Client: Which surface of the target does this nanobody cover?

Consultant: An exposed strand near the N-terminus, the helices following it, and the C-terminal helix and tail. The target is an archaeal RelE/ParE family toxin from a type II toxin-antitoxin system.

Client: These are the sequences, each numbered sequentially rather than by an antibody scheme.

Target: MPFEIIETETFAKRFESLDKREQAWVRKTVTKLAGNPFTGKPLHFEWFREKKFEDKRLYYLIYPELRKVLIAAFGDKKGQQRIIDTIIRNLDAYKTLAGMIQ

Starting nanobody: QVQLVESGGGLVQPGGSLRLSCAASGSTFPSYLMGWYRQAPGKQRELVAHITSSGSIKYADSVKGRFTISRDNAKNTVYLQMNSLKPEDTAVYYCNEIHLRPSIIGPGVITASISWGQGTQVTVSS

Modelled complex:
Amino acid sequence: MPFEIIETETFAKRFESLDKREQAWVRKTVTKLAGNPFTGKPLHFEWFREKKFEDKRLYYLIYPELRKVLIAAFGDKKGQQRIIDTIIRNLDAYKTLAGMIQ
Amino acid sequence: QVQLVESGGGLVQPGGSLRLSCAASGSTFPSYLMGWYRQAPGKQRELVAHITSSGSIKYADSVKGRFTISRDNAKNTVYLQMNSLKPEDTAVYYCNEIHLRPSIIGPGVITASISWGQGTQVTVSS
Repeated sequence: MPFEIIETETFAKRFESLDKREQAWVRKTVTKLAGNPFTGKPLHFEWFREKKFEDKRLYYLIYPELRKVLIAAFGDKKGQQRIIDTIIRNLDAYKTLAGMIQ
Repeated sequence: QVQLVESGGGLVQPGGSLRLSCAASGSTFPSYLMGWYRQAPGKQRELVAHITSSGSIKYADSVKGRFTISRDNAKNTVYLQMNSLKPEDTAVYYCNEIHLRPSIIGPGVITASISWGQGTQVTVSS
């Protein structure tokens, strides 16, 4: 069964600001992640992964027990450490959000 | 756009009762889920209770049998009735709600938003 894909309101707003090529890639990538979210490159944890698009990365979290993926961020490599740090600071909030949705 | 305002906190003796209210504005009823969390000094924010739009309720083990969550659709308000209060219930209590909507990314993708109130202090002390 496919994974349910969740995005935050913050990410939804960022998606709207992306150009057409980036949006098309995100749509295609999210569809593939629903089928198999483990194809991305693991970062600090096996459930925290990235997918590469040119000099940019889509960052996402996998909740296997919930069969959910949370799309957390999209950004260039220059800002990668700030994005990762922000995601790590928010891990508990994201887990809470994913767990509250049934 | 949704604003959540908690009220009803205060100082109460052990064994006492308080009723918290959380008024939602912005015409978002029914939300997918509304709930109460609490945070004591030096501790992480923890779930106290939540209620879904379908009426399903969940309580933290530490409050089962003492606390009751309910909602009043006419007033757009969610309540937490807290009975048999103990010193360990002392915390700032936060109301929240979750809204879900379809994402523009594509079919089967859900956009989730969570809104928090500013919190109301509950102190249980002799």

Consultant: Every structure and outcome here is computed, with the predicted interface judged in place of any measurement. Each mutant alters the nanobody and is compared with the working design, the best so far.

Client: Y32 in CDR1 touches target I101 and hydrogen-bonds to the target's Q102 backbone. Tell me if Y32L compromises binding.

Consultant: Yes, predicted binding is compromised. Leucine makes no stable contact, probably lacking the reach and hydroxyl to engage the tail in this pose.

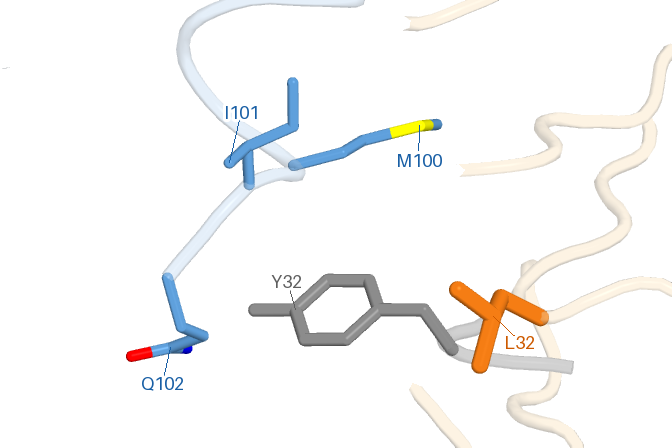
Y32L near target M100, I101 and Q102, with the old side chain gray, the new one orange and target residues blue. Here and below, any dashes link polar atoms that lie close in one sampled model; the description keeps to bonds found in a majority of the models.

Client: L33 rests on target M100, and I98 in CDR3 on target L97 and M100. Real talk, is L33R/I98V bad news for binding?

Consultant: No, the prediction is neutral. Arginine adds a hydrogen bond to the target's M100 backbone, while valine loses target L97. Gains and losses may cancel.

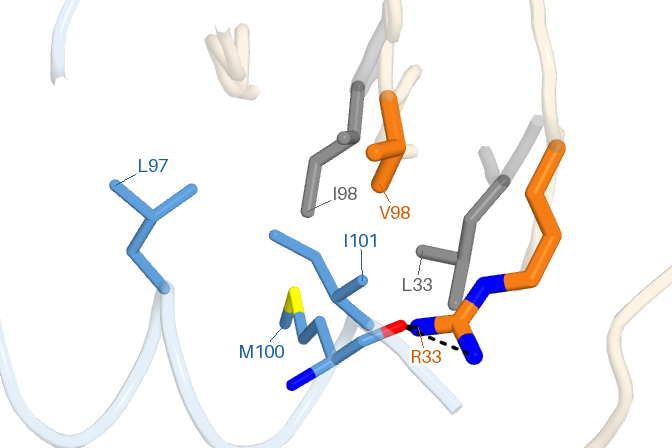
L33R/I98V beside target L97, M100 and I101.

Client: G106 in CDR3 only grazes target R27. Can G106W out-bind the working design?

Consultant: Yes, it is predicted to, and it becomes the working design. Tryptophan lies against target R27 and V30, plausibly covering nonpolar surface that glycine leaves bare. The pose also shifts, and binder Y32 now hydrogen-bonds to the target's M100 backbone.

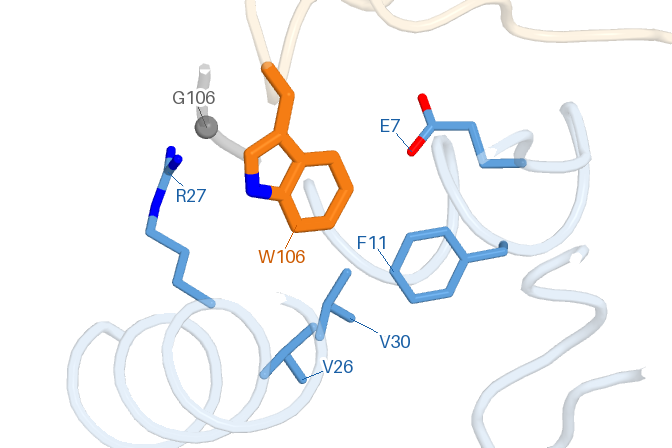
G106W with target V26, R27 and V30.

Client: V109 contacts target I5 and E7. I110 pairs backbones with that E7 and touches target I101. Tell me if V109L/I110T compromises binding.

Consultant: Yes, severely, in the prediction. The backbone pairing survives, but leucine loses target E7 and threonine loses target I101. Side-chain fit along the strand seems to matter too, though either mutation could be responsible.

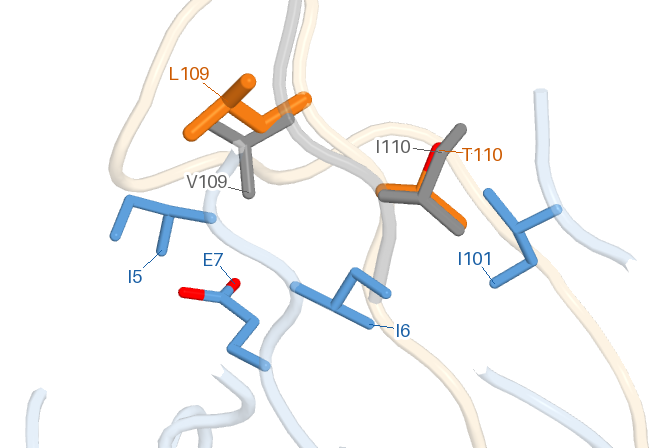
V109L/I110T with target I5, I6, E7 and I101.

Client: N96 brushes target A93, and I110 reaches target I101. Is N96A/I110S bad news?

Consultant: Yes, modelled binding suffers. Alanine has no lasting contact, and serine keeps only the backbone pairing. Both polar replacements at 110 lose target I101, suggesting a nonpolar preference, but neither comes alone.

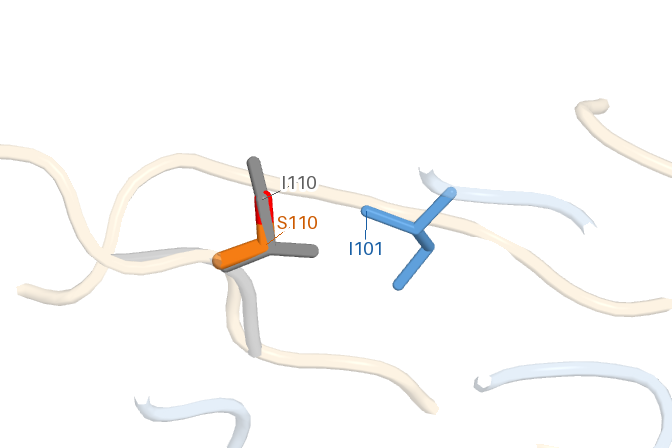
I110S near target I101.

Client: I105 sits against target F11, A12 and F15, its backbone bonded to target R27, and W106 covers target R27 and V30. Can I105L/W106G beat the working design?

Consultant: No, it is predicted to fall far short. Leucine keeps target F15 and the backbone bond but trades F11 and A12 for E7. Glycine gives up the tryptophan's packing, so both hydrophobic anchors are probably disturbed.

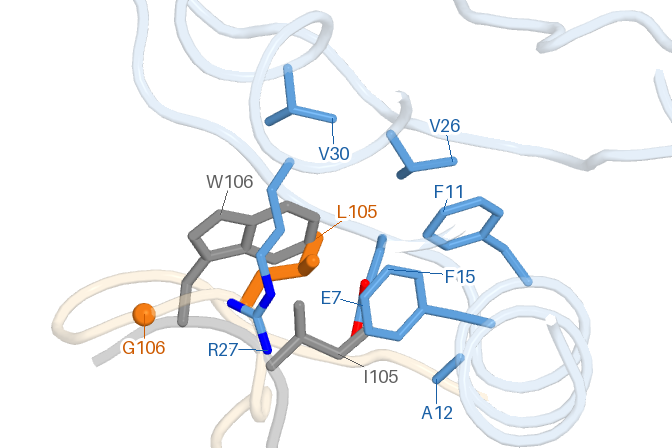
I105L/W106G among target F11, A12, F15, R27 and V30.

Client: S103 hydrogen-bonds to target E7, near the nonpolar patch under I105. Tell me if S103K/I105T compromises binding.

Consultant: Yes, computed binding drops sharply. Lysine touches target E7 without a salt bridge, and the hydrogen bond goes. Threonine loses target F11 and A12, perhaps being too small and polar.

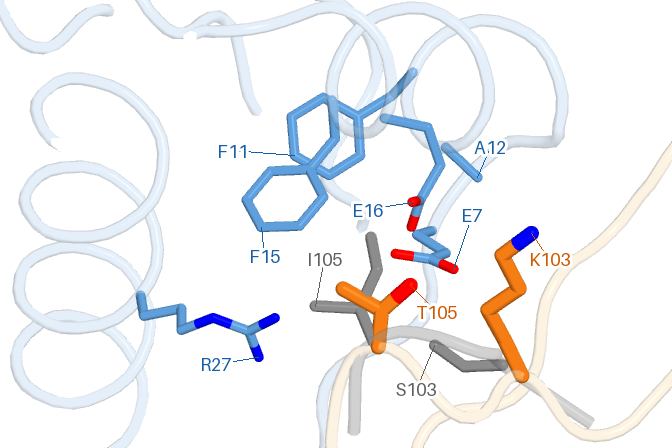
S103K/I105T with target E7, F11, A12 and F15.

Client: I105V/V109P changes the residues on target F11, A12 and F15 and on target I5 and E7. Real talk, is it bad news?

Consultant: Yes, predicted binding suffers greatly. Valine loses target A12, proline scarcely reaches target I5, and the salt bridge from binder R101 to target E9 disappears. Proline may distort the loop where it meets the strand.

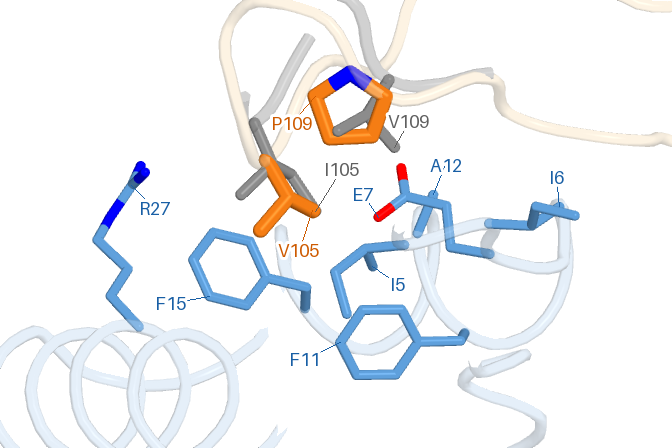
I105V/V109P with target I5, E7, F11, A12 and F15.

Client: T52 in CDR2 skims target M100, and binder L100 contacts target I101. Can T52D/L100Y out-bind the working design?

Consultant: No, the prediction is a tie. Aspartate settles against target M100 and tyrosine keeps target I101, while binder Y32 loses its hydrogen bond. This edge apparently has room for a ring.

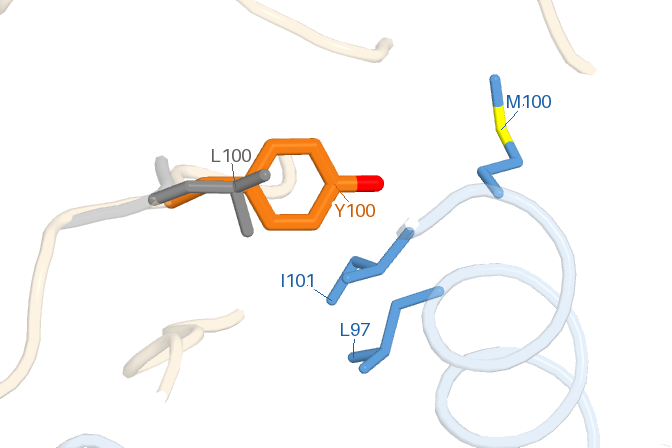
L100Y beside target L97, M100 and I101.

Client: H99 in CDR3 has no regular contact with the target. Tell me if H99Q compromises binding.

Consultant: No, predicted binding is intact. Glutamine also stays clear of the target. Binder Y32 again loses its hydrogen bond, which suggests that bond is dispensable.

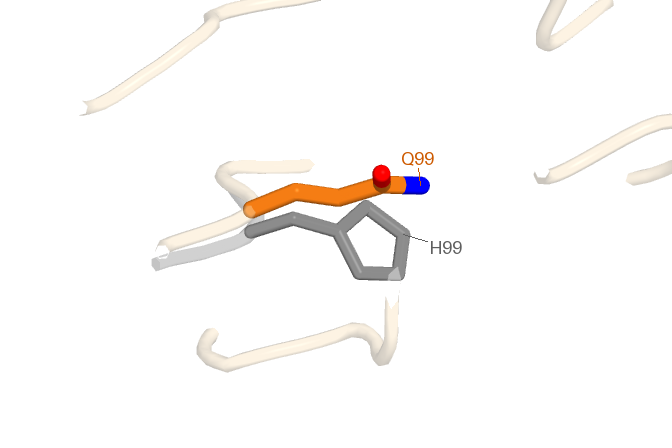
H99Q, with no target residue close enough to draw.

Client: S103 bonds to target E7, and V109 lies on target I5 and E7. Is S103E/V109M bad news?

Consultant: Yes, very bad news for predicted binding. No reliable pose emerges, so the new contacts are unknown. Glutamate might repel target E7, and methionine might fit the strand poorly.

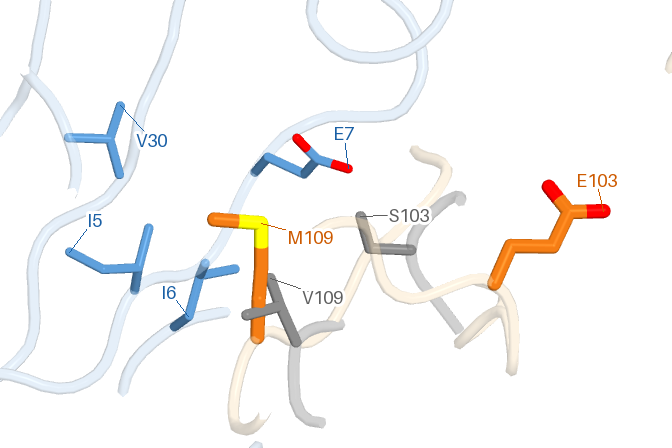
S103E/V109M near target I5, I6 and E7.

Client: Y32 now bonds to the target's M100 backbone. Can Y32L out-bind the working design in this setting?

Consultant: No, they tie in the prediction. Leucine again makes no stable contact, while binder I114 gains target A93 and L97. The same mutation hurts the starting design, so the tyrosine's value seems to depend on the pose.

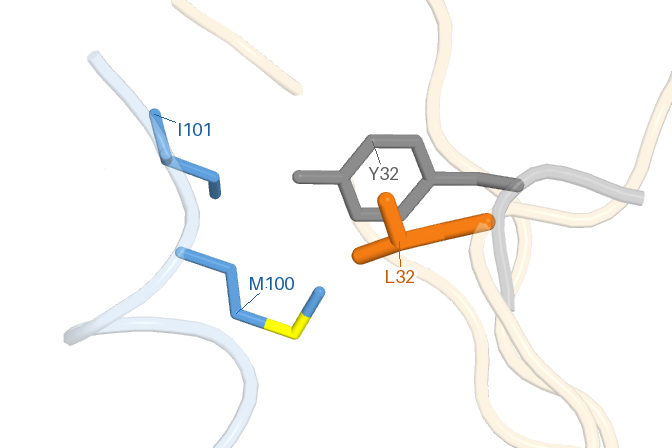
Y32L near target M100 and I101.

Client: T111 hydrogen-bonds to target E7 and lies against both E7 and E9. Tell me if T111D compromises binding.

Consultant: Yes, modelled binding weakens. Aspartate loses the hydrogen bond and puts a negative charge beside target E7. Repulsion on this acidic stretch is the likely cause.

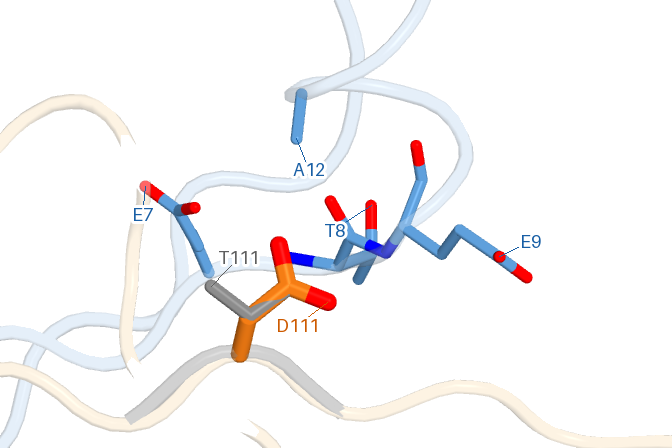
T111D with target E7, T8, E9 and A12.

Client: Binder L100 touches target I101, and S103 bonds to target E7. Real talk, is L100M/S103G bad news?

Consultant: Yes, the predicted loss is large. Methionine keeps target I101, but glycine loses the hydrogen bond, and binder I105 slips off target A12 and F15. Serine may hold the loop in place, though it is never changed alone.

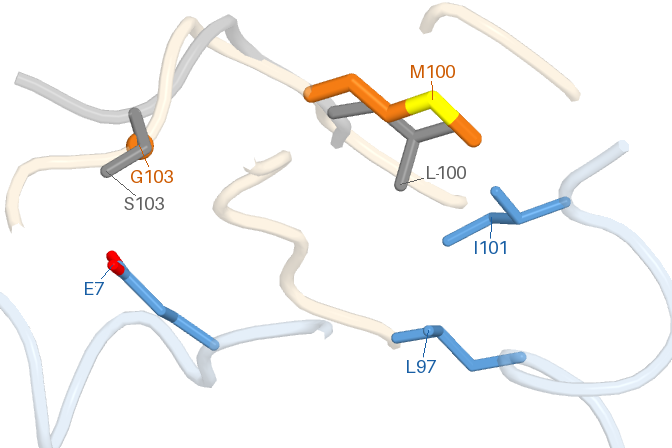
L100M/S103G with target E7, L97 and I101.

Client: F29 in CDR1 makes no steady contact, while W106 covers target R27 and V30. Can F29W/W106G beat the working design?

Consultant: No, it is expected to fall short. The new tryptophan stays off the target, glycine hardly meets target R27, and the pose shifts, restoring several starting contacts. That fits the ring at 106 being useful.

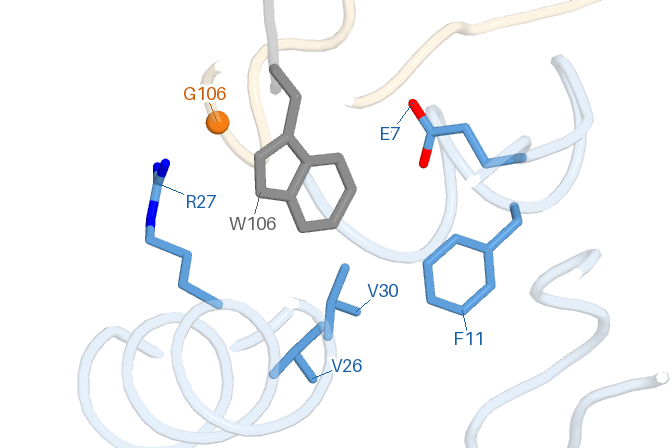
W106G with target V26, R27 and V30.

Client: L33 rests on target M100. A112 pairs backbones with target E7 and E9 and touches target L97. Tell me if L33A/A112V compromises binding.

Consultant: It doesn't; predicted binding strengthens, and this becomes the working design. Alanine at 33 lets go of target M100, while valine keeps its predecessor's contacts and adds target T8. Binder I114 gains target L97. Closer packing may help, but neither mutation can claim the credit alone.

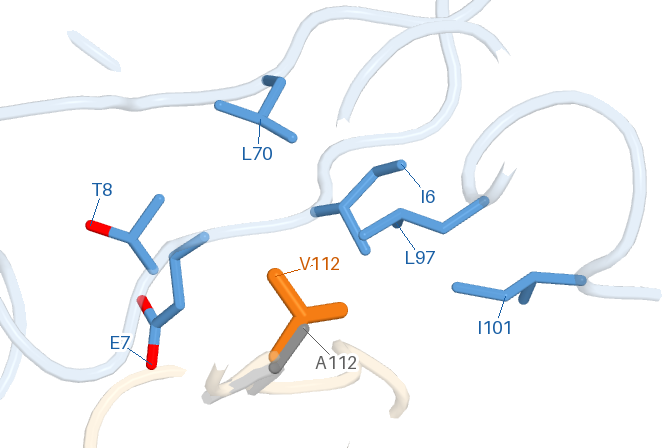
A112V with target E7, T8 and L97.

Client: Y32 bonds to the target's M100 backbone, and V112 pairs with the strand while touching target T8 and L97. Is Y32R/V112A bad news?

Consultant: No, good news: predicted binding rises, and both mutations are kept. Arginine has no stable contact and alanine loses target T8, so their own contacts don't explain it. Elsewhere, binder Y37 gains a hydrogen bond to target T96, and binder I98 and I110 regain target M100 and I101. The nanobody may simply seat better.

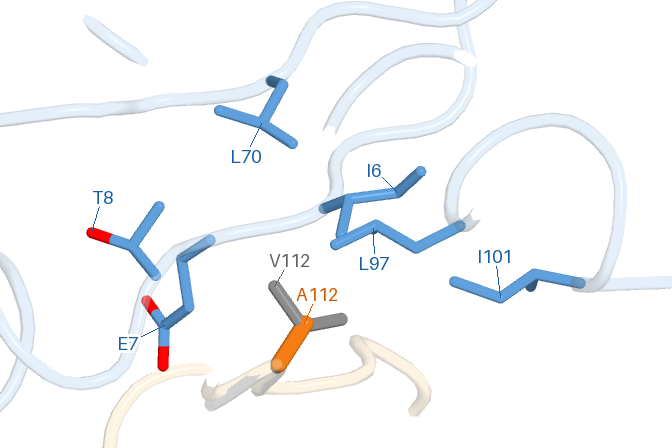
V112A with target E7, T8 and L97.

Client: Which design is best overall?

Consultant: That last one, Y32R/L33A/G106W relative to the start. It is predicted to bind far better, with a confidently modelled interface.

Final nanobody: QVQLVESGGGLVQPGGSLRLSCAASGSTFPSRAMGWYRQAPGKQRELVAHITSSGSIKYADSVKGRFTISRDNAKNTVYLQMNSLKPEDTAVYYCNEIHLRPSIIWPGVITASISWGQGTQVTVSS

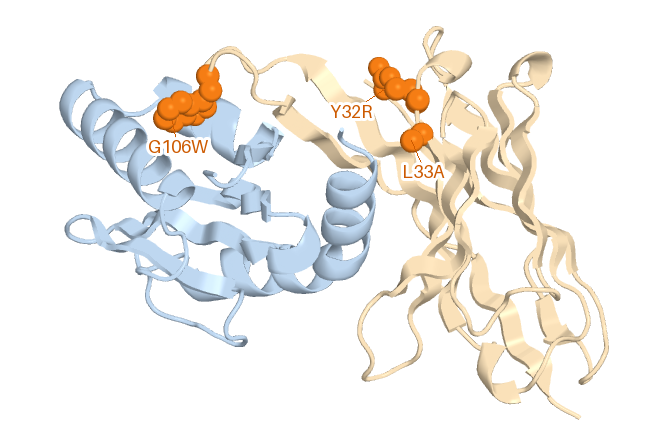
The final complex, target pale blue and binder pale orange, with side chains that differ from the start as orange spheres.

Client: So what does this target want from a binder?

Consultant: The predictions favor a CDR3 that pairs its backbone with target E7 and E9 through positions 110 and 112, with alanine sufficient at 112. That acidic stretch suits small hydroxyl side chains at binder 103 and 111, and binder R101 supplies a salt bridge. They favor isoleucine at 105 against target A12 and F15, tryptophan at 106 over target R27 and V30, and branched nonpolar V109 and I110. Binder I98, L100 and I114 cover nonpolar residues of the target's C-terminal region, supported by framework Y37 and W116.

Binder positions 32, 33, 52, 99 and 100 look more forgiving, depending on context. The predictions argue against acidic side chains near target E7, glycine at 106, and replacements at 103, 105, 109 or 110, although the evidence for those four comes entirely from double mutants.